The target was a DUF167 domain-containing protein from Archaea.

Target sequence: MKIKVRVKPNSEEQSVEKISSELFSEKGFDGLYFVRLKSSVEEGKANLELIKVLVRYFGREVKIKSGFTSRTKIVWVED

Starting antibody Fv, numbered sequentially along its heavy (H:) and light (L:) chains: VH: QITLKESGPTLVKPTQTLTLTCTFSGFSASKSGMRISWIRQPPGKALEWLALILFNDDKDNNPSLKSRLTVTKDTSKNQVVLTMTNMDPVDTATYYCARALPGNLLEYWGQGTLVTVSS VL: DIQMTQSPSSLSTSVGDRVTITCRASQGISKALAWYQQKPGKAPKLLIYEASKLQSGVASRFSGSGSGTDFTFTISSLQPEDVATYFCQQGYSLHTTFGQGTKLEIK

Computed backbone of the complex, before any changes:
Amino acid sequence: MKIKVRVKPNSEEQSVEKISSELFSEKGFDGLYFVRLKSSVEEGKANLELIKVLVRYFGREVKIKSGFTSRTKIVWVED
Amino acid sequence: QITLKESGPTLVKPTQTLTLTCTFSGFSASKSGMRISWIRQPPGKALEWLALILFNDDKDNNPSLKSRLTVTKDTSKNQVVLTMTNMDPVDTATYYCARALPGNLLEYWGQGTLVTVSS
Amino acid sequence: DIQMTQSPSSLSTSVGDRVTITCRASQGISKALAWYQQKPGKAPKLLIYEASKLQSGVASRFSGSGSGTDFTFTISSLQPEDVATYFCQQGYSLHTTFGQGTKLEIK
Repeated sequence: MKIKVRVKPNSEEQSVEKISSELFSEKGFDGLYFVRLKSSVEEGKANLELIKVLVRYFGREVKIKSGFTSRTKIVWVED
Repeated sequence: QITLKESGPTLVKPTQTLTLTCTFSGFSASKSGMRISWIRQPPGKALEWLALILFNDDKDNNPSLKSRLTVTKDTSKNQVVLTMTNMDPVDTATYYCARALPGNLLEYWGQGTLVTVSS
Repeated sequence: DIQMTQSPSSLSTSVGDRVTITCRASQGISKALAWYQQKPGKAPKLLIYEASKLQSGVASRFSGSGSGTDFTFTISSLQPEDVATYFCQQGYSLHTTFGQGTKLEIK
């Protein structure tokens, strides 16, 4: 499945918030997720942490498909 | 059908190490989608999450118990093993393994095993 | 850790009555809240996820509502088979926590 992810770096704790399907409906996406990360704005560190957090949340393989330098990313989650 | 079952000793003495095995079927220990959590419930008390392990051997432990807990998996046997050191009577509980969905939803549970810690 | 405070701790009521149980999170958890039923000697059973969505195979008399910090679980018309302990769980943080439960009995 393909999801949209908005990242907030420099947080005290990691969290994953799924945005309600009533509040998010975008063609071609299976959901919108708000993710808090501990890492600083350094993209390499934040992207590695993001993958780890999402793999723990989904229990599935995760890849960033686009938006590597953006707070908003397109992410693939293995079915 | 997805099933899980806990096995191990039902009685341990204080200071001993507890080892529990979760044997599961209907999903693979090495495939994406495998996410197993350990949970305990003291008699008449709240559930407490202990640890998780994923298909890729990534793991995490409850911070309040972190130094006492080890979680491993045996892919060939479809087993996950919880080890908890320095058992105390306050650790008396029913211990569960469960397969977790996204958002830590515990859809599939083992039947649980009561572990009593006493002299 | 996110503390989950559940109320009441026990409840005794009659068949056919409406049952209401509340759960409060120590911080905002959006809708990342699940409800479980646990009968004596059995493992918990997932009833409701995402605060208000019924798990497959769960009777429609069960419902949930809420967002943020305050959540409600309702049984619209209590049945004899609903005697159990009910508890909430937050799935917002990676370290999930549970409410201490509400023991539901029939008068």

All structures and shifts in binding came from computation, not from experiment.

The first candidate carried H:F55Q/D58G in CDR-H2. H:F55 had rested against the target's V55, G59, R60 and E61 (target residues carry no prefix), and H:D58 had formed a salt bridge with R56. The candidate ranked far worse than the starting design and could not be placed reliably on the target. Giving up an aromatic surface and a charge pair together probably removed too much support.

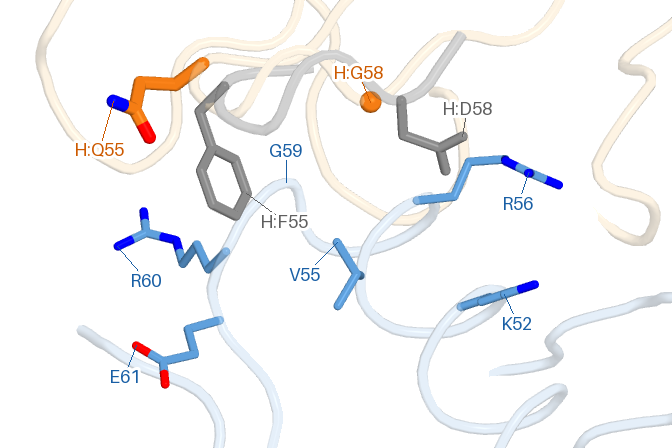
H:F55Q/D58G near V55, R56 and G59 to E61, with old side chains gray, new ones orange and target residues blue. The close-ups each come from a single predicted structure, whose polar contacts are dashed; only those that persist from model to model count as bonds in the text.

Next came H:S32N with L:Y92D. In CDR-H1, H:S32 had hydrogen-bonded to E78 and the E61 backbone, while L:Y92 in CDR-L3 had lain against S15 and E17. The modelled interface deteriorated. The asparagine made hydrogen bonds with R60, E61, E78 and D79, but the aspartate only grazed S15, and L:E50 lost its salt bridge with K18. A new negative charge near E17 may have been unfavorable.

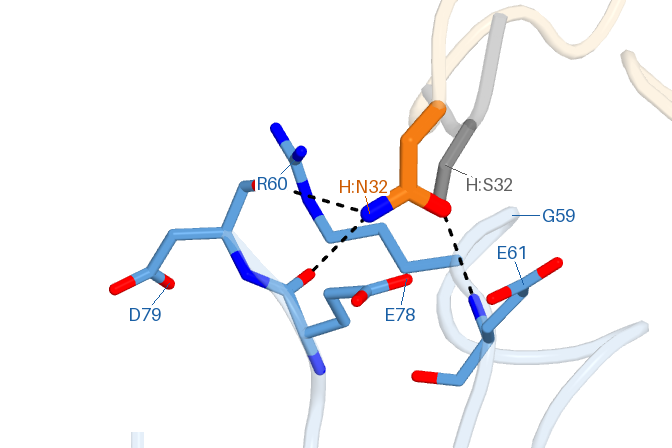
H:S32N beside R60, E61, E78 and D79.

H:G103P was paired with L:K53V. The CDR-H3 glycine had brushed Y57, and the CDR-L2 lysine had sat near the similarly charged K18. This pair was predicted to diminish binding, and no dependable pose emerged. Any relief of repulsion may have been outweighed by proline's restriction of the loop backbone.

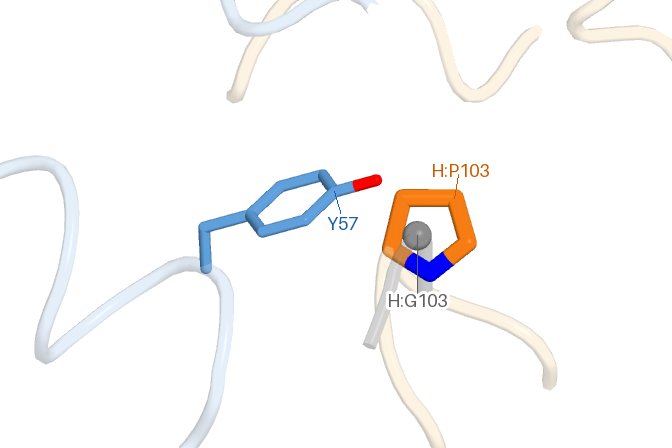
H:G103P next to Y57.

H:R35E/P102L altered two heavy-chain loops. H:R35 in CDR-H1 had hydrogen-bonded to the R56 backbone and touched G59, while H:P102 in CDR-H3 had nestled against Y57 and F58. The candidate ranked much worse, and its position on the target was uncertain. The charge reversal, the loss of proline's rigid ring, or both could have been responsible.

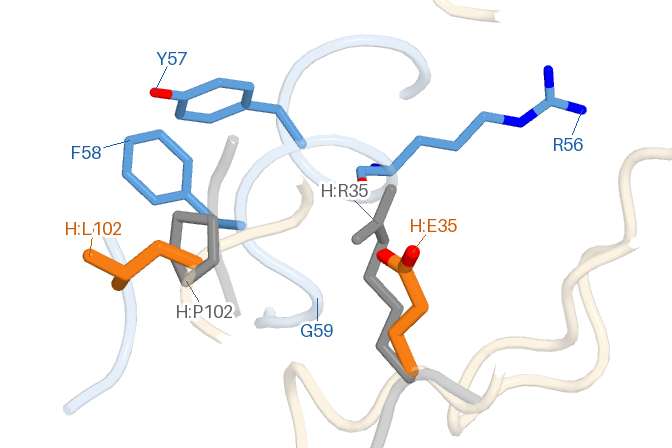
H:R35E/P102L laid onto the earlier design's pose, near R56 to G59.

H:L54F/D58W put aromatic rings into CDR-H2, where H:L54 had contacted V55 and R56 on the target's helix and H:D58 had paired with R56. The candidate ranked worse. Phenylalanine added contact with G59 and tryptophan leaned on K52 and V55, but the salt bridge disappeared, as did a backbone hydrogen bond from H:K59 to R56. The extra bulk apparently fitted this helix less well.

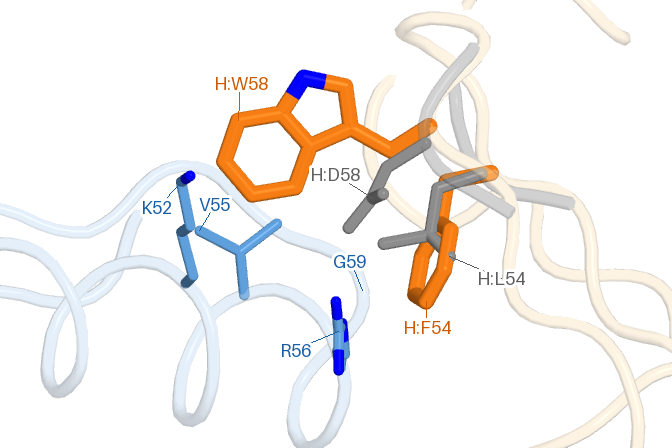
H:L54F/D58W alongside K52, V55, R56 and G59.

H:M34F/L101G changed a CDR-H1 methionine that had skimmed G59 and a CDR-H3 leucine that had scarcely reached Y57. The modelled interface improved, making this the best design so far and the base for the next candidate. Both new residues kept the same faint contacts, which therefore did not explain the gain. Loop shape or internal packing may have mattered, but neither mutation was tested alone.

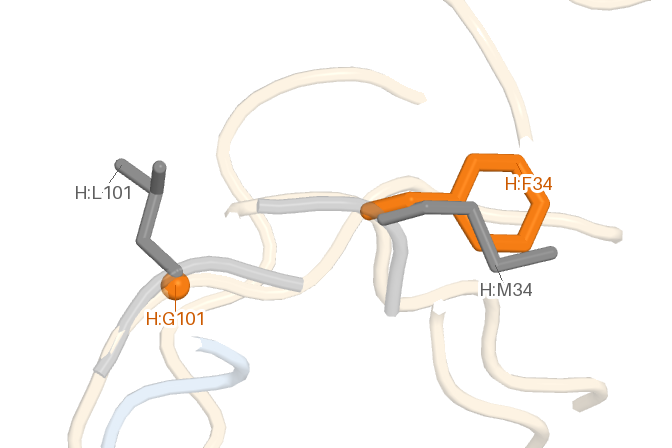
H:M34F/L101G, with no target residue close enough to be drawn.

H:G33S came with L:Y92T. The CDR-H1 glycine had shared a backbone hydrogen bond with G59, and the tyrosine had covered S15 and E17 while its backbone bonded to V16. Predicted binding diminished sharply. Serine lost the G59 bond, and threonine kept S15 and V16 but no longer reached E17. Hydrogen bonds from H:S32 to E61, H:K59 to R56 and L:S30 to E17 also vanished. Even a small side chain at H:33 may have hindered the close approach of the two backbones.

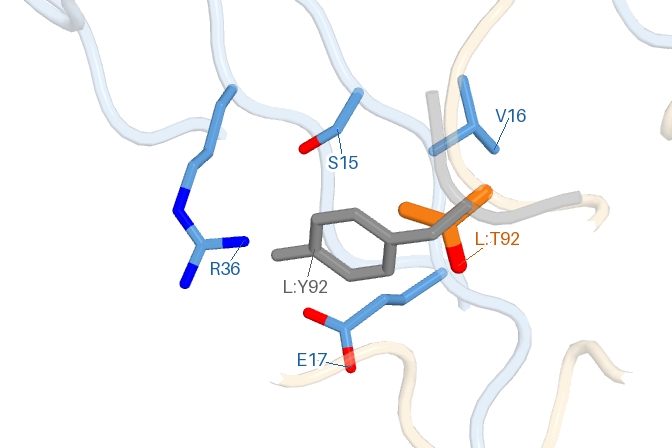
L:Y92T beside S15, V16, E17 and R36.

The single mutation H:R35Q replaced an arginine that now hydrogen-bonded to the backbones of R56 and Y57. It ranked better and was carried forward. Glutamine made only light contact with R56 through G59, and R56 changed partners: it lost its interactions with H:L54, H:D58 and H:K59 but gained packing and a backbone hydrogen bond from L:L94. A shorter, neutral neighbor plausibly let this target arginine settle more comfortably.

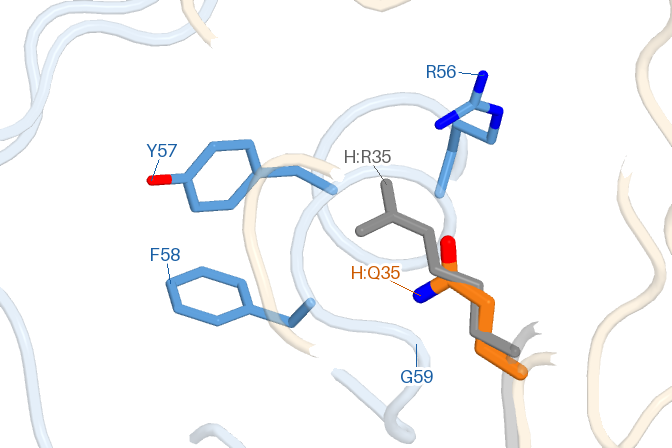
H:R35Q facing R56, Y57, F58 and G59.

L:Y92H/L94A followed in CDR-L3. The tyrosine had lain against S15 and E17 and hydrogen-bonded to R36, and the leucine had held its new contact with R56. Here the modelled interface deteriorated. Histidine retained only S15, while alanine preserved the backbone bond to R56 without the packing. Both smaller residues seemed to give up contact with nothing in return.

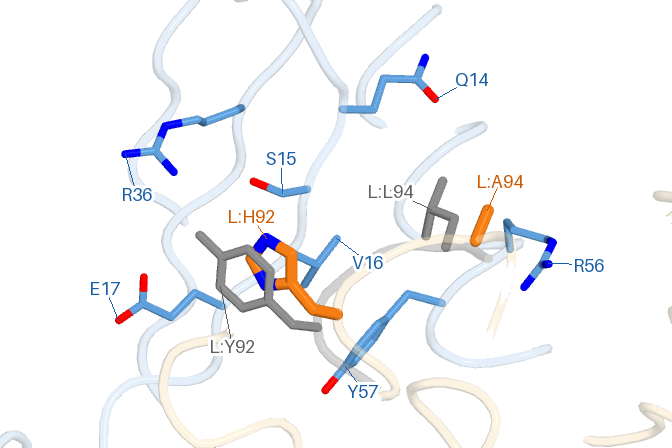
L:Y92H/L94A near S15, E17, R36 and R56.

Another candidate combined H:F55Y with L:S30K. The phenylalanine had spanned V55 and G59 to E61, and the CDR-L1 serine had touched and hydrogen-bonded to E17. It ranked far worse than the best design so far. Tyrosine gained a hydrogen bond to the E61 backbone but left V55. Lysine lay against E17 without forming a hydrogen bond or salt bridge, and L:Y92 lost its E17 contact. The one new bond probably could not repay these losses.

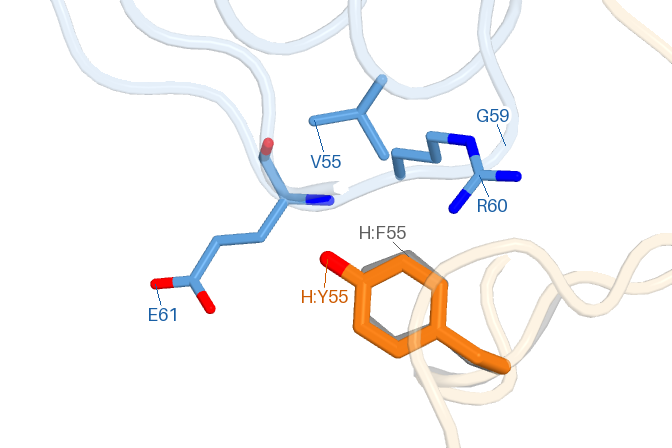
H:F55Y against V55, G59, R60 and E61.

H:P102L returned, this time with L:E50D. The proline had sat against Y57 and F58, and the CDR-L2 glutamate had formed a salt bridge with K18. The pair was predicted to diminish binding greatly and yielded no trustworthy pose. The shorter acid may have struggled to reach K18, although a second poor result with H:P102L also cast suspicion on the leucine.

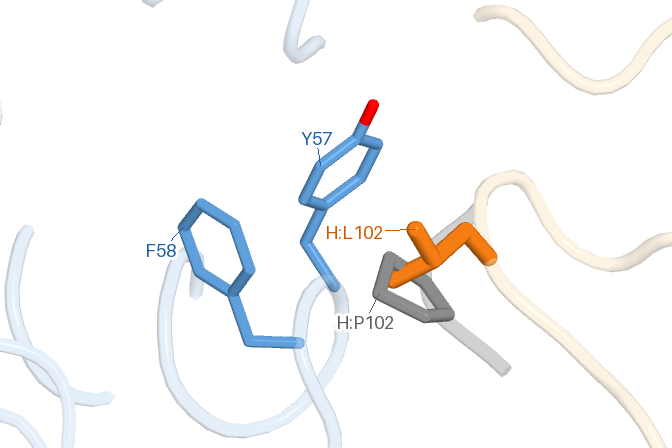
H:P102L beside Y57 and F58.

H:N56Y enlarged a CDR-H2 residue that had only brushed V55. The modelled interface deteriorated markedly. The tyrosine contacted V55 and E61 and hydrogen-bonded to the latter, but H:F55 lost its hold on V55. The new ring appeared to compete with its neighbor for the same surface, so its added contacts may have cost a more valuable one.

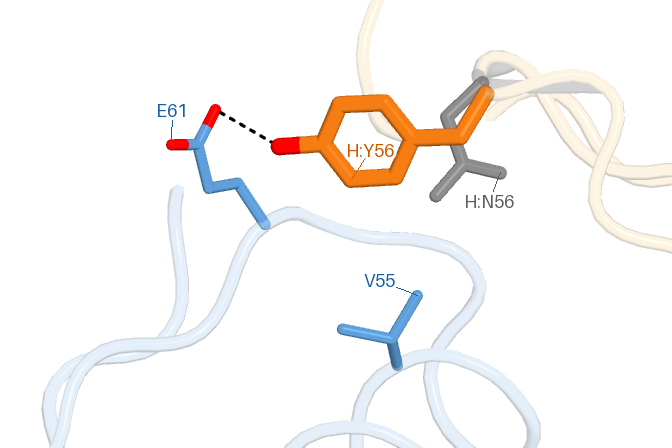
H:N56Y near V55 and E61.

H:D60W/P102E replaced the CDR-H2 aspartate that had formed a salt bridge with R56, along with the proline beside Y57 and F58. This combination ranked worse. Tryptophan rested on K52 and R56 without the charge pair. Glutamate stayed against both aromatic residues and added a hydrogen bond to Y57 and a salt bridge to K18. Depriving R56 of its acidic partner, or partly burying a charge among rings, may have outweighed those gains.

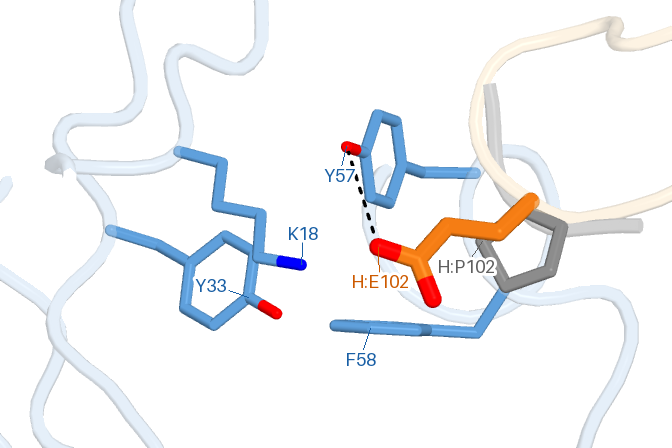
H:P102E among K18, Y33, Y57 and F58.

L:S30R/Y92G changed two residues facing a target strand. The serine had hydrogen-bonded to E17, and the tyrosine had contacted S15, E17 and R36. Together the mutations were predicted to boost binding, and both were kept. Arginine formed a salt bridge with E17 and stretched along to I19, glycine barely met the strand, and L:K31 gained a salt bridge with E22. Removing the ring may have made room for the arginine on this acidic patch, though the two effects were not separated.

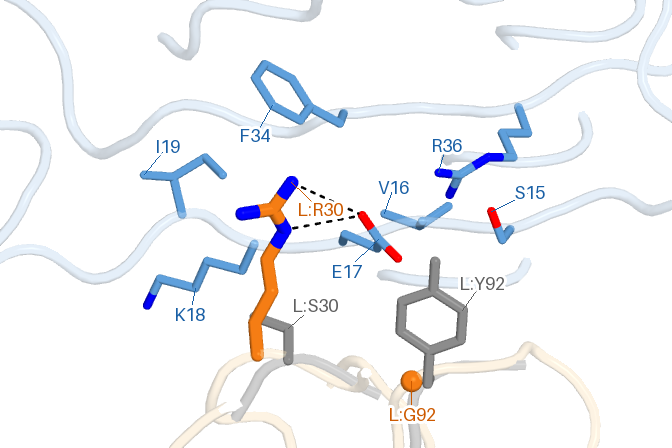
L:S30R/Y92G alongside S15 to I19, F34 and R36.

L:R30S/L94V then restored the serine and shortened the leucine. L:R30 had engaged E17 and I19, while L:L94 had pressed against R56 and Y57 and made a backbone hydrogen bond to R56. The result ranked far worse. Serine offered E17 a hydrogen bond in place of the salt bridge, valine only grazed Q14 and R56, and H:N104 lost its hydrogen bond to R56. Support was probably weakened at the strand and the helix at once.

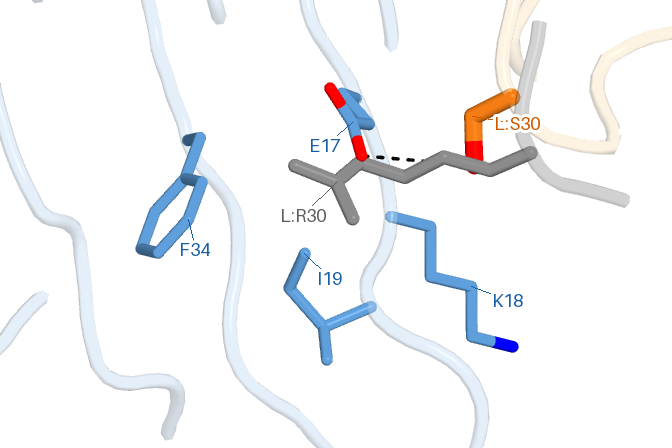
L:R30S near E17, K18, I19 and F34.

H:F55N exchanged the ring lying across V55, G59, R60 and E61 for a small polar side chain. Computed binding diminished steeply. Asparagine barely reached G59, and the links from H:S32 to E61, H:N104 to R56 and L:K31 to E22 were lost. New contacts from H:L54 to G59 and L:D1 to E13 did not compensate. Such widespread effects of one mutation suggested that the phenylalanine steadied the whole pose.

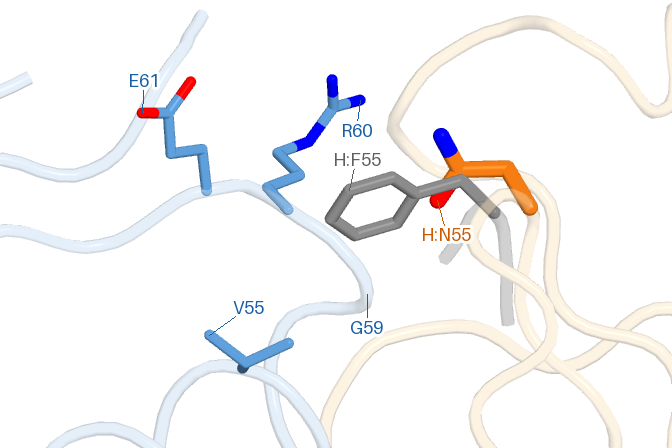
H:F55N beside V55, G59, R60 and E61.

The best design overall carried H:M34F/R35Q/L101G and L:S30R/Y92G. It ranked far better than the starting design, and its interface was predicted with confidence.

Final sequence: VH: QITLKESGPTLVKPTQTLTLTCTFSGFSASKSGFQISWIRQPPGKALEWLALILFNDDKDNNPSLKSRLTVTKDTSKNQVVLTMTNMDPVDTATYYCARAGPGNLLEYWGQGTLVTVSS VL: DIQMTQSPSSLSTSVGDRVTITCRASQGIRKALAWYQQKPGKAPKLLIYEASKLQSGVASRFSGSGSGTDFTFTISSLQPEDVATYFCQQGGSLHTTFGQGTKLEIK

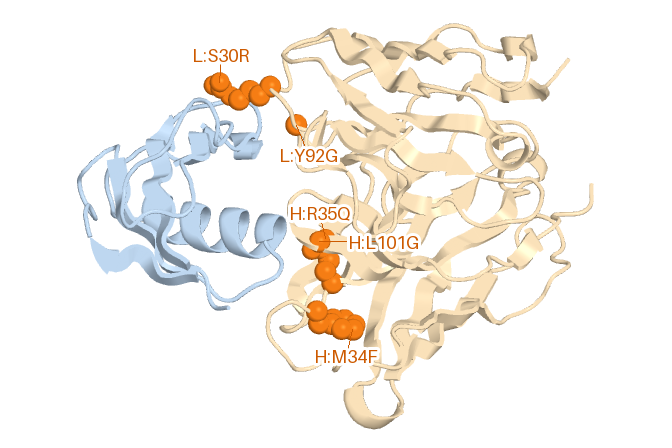
The whole final complex, with the target pale blue, the binder pale orange and the side chains that differ from the start as orange spheres.

The predictions favor a binder that fits closely around the end of the target's helix, from V55 to E61. The clearest preference is for phenylalanine at H:55, with no bulky neighbor at H:56. Proline at H:102 against Y57 and F58, glycine at H:33 against G59, and leucine at L:94 against R56 and Y57 also appear useful, although each was changed only alongside another mutation. Around R56, the favored arrangement has an acid at H:60 and neutral glutamine in place of arginine at H:35.

Along the target's strand and adjoining loop, the predictions favor complementary charges: L:R30 for E17, accompanied by glycine at L:92, L:K31 for E22, and L:E50 for K18. They also favor H:F34 with H:G101, a pair that makes little direct contact. They argue against trading salt bridges for bulky rings, shrinking the hydrophobic side chains on the helix, and adding hydrogen bonds at the expense of packing on V55.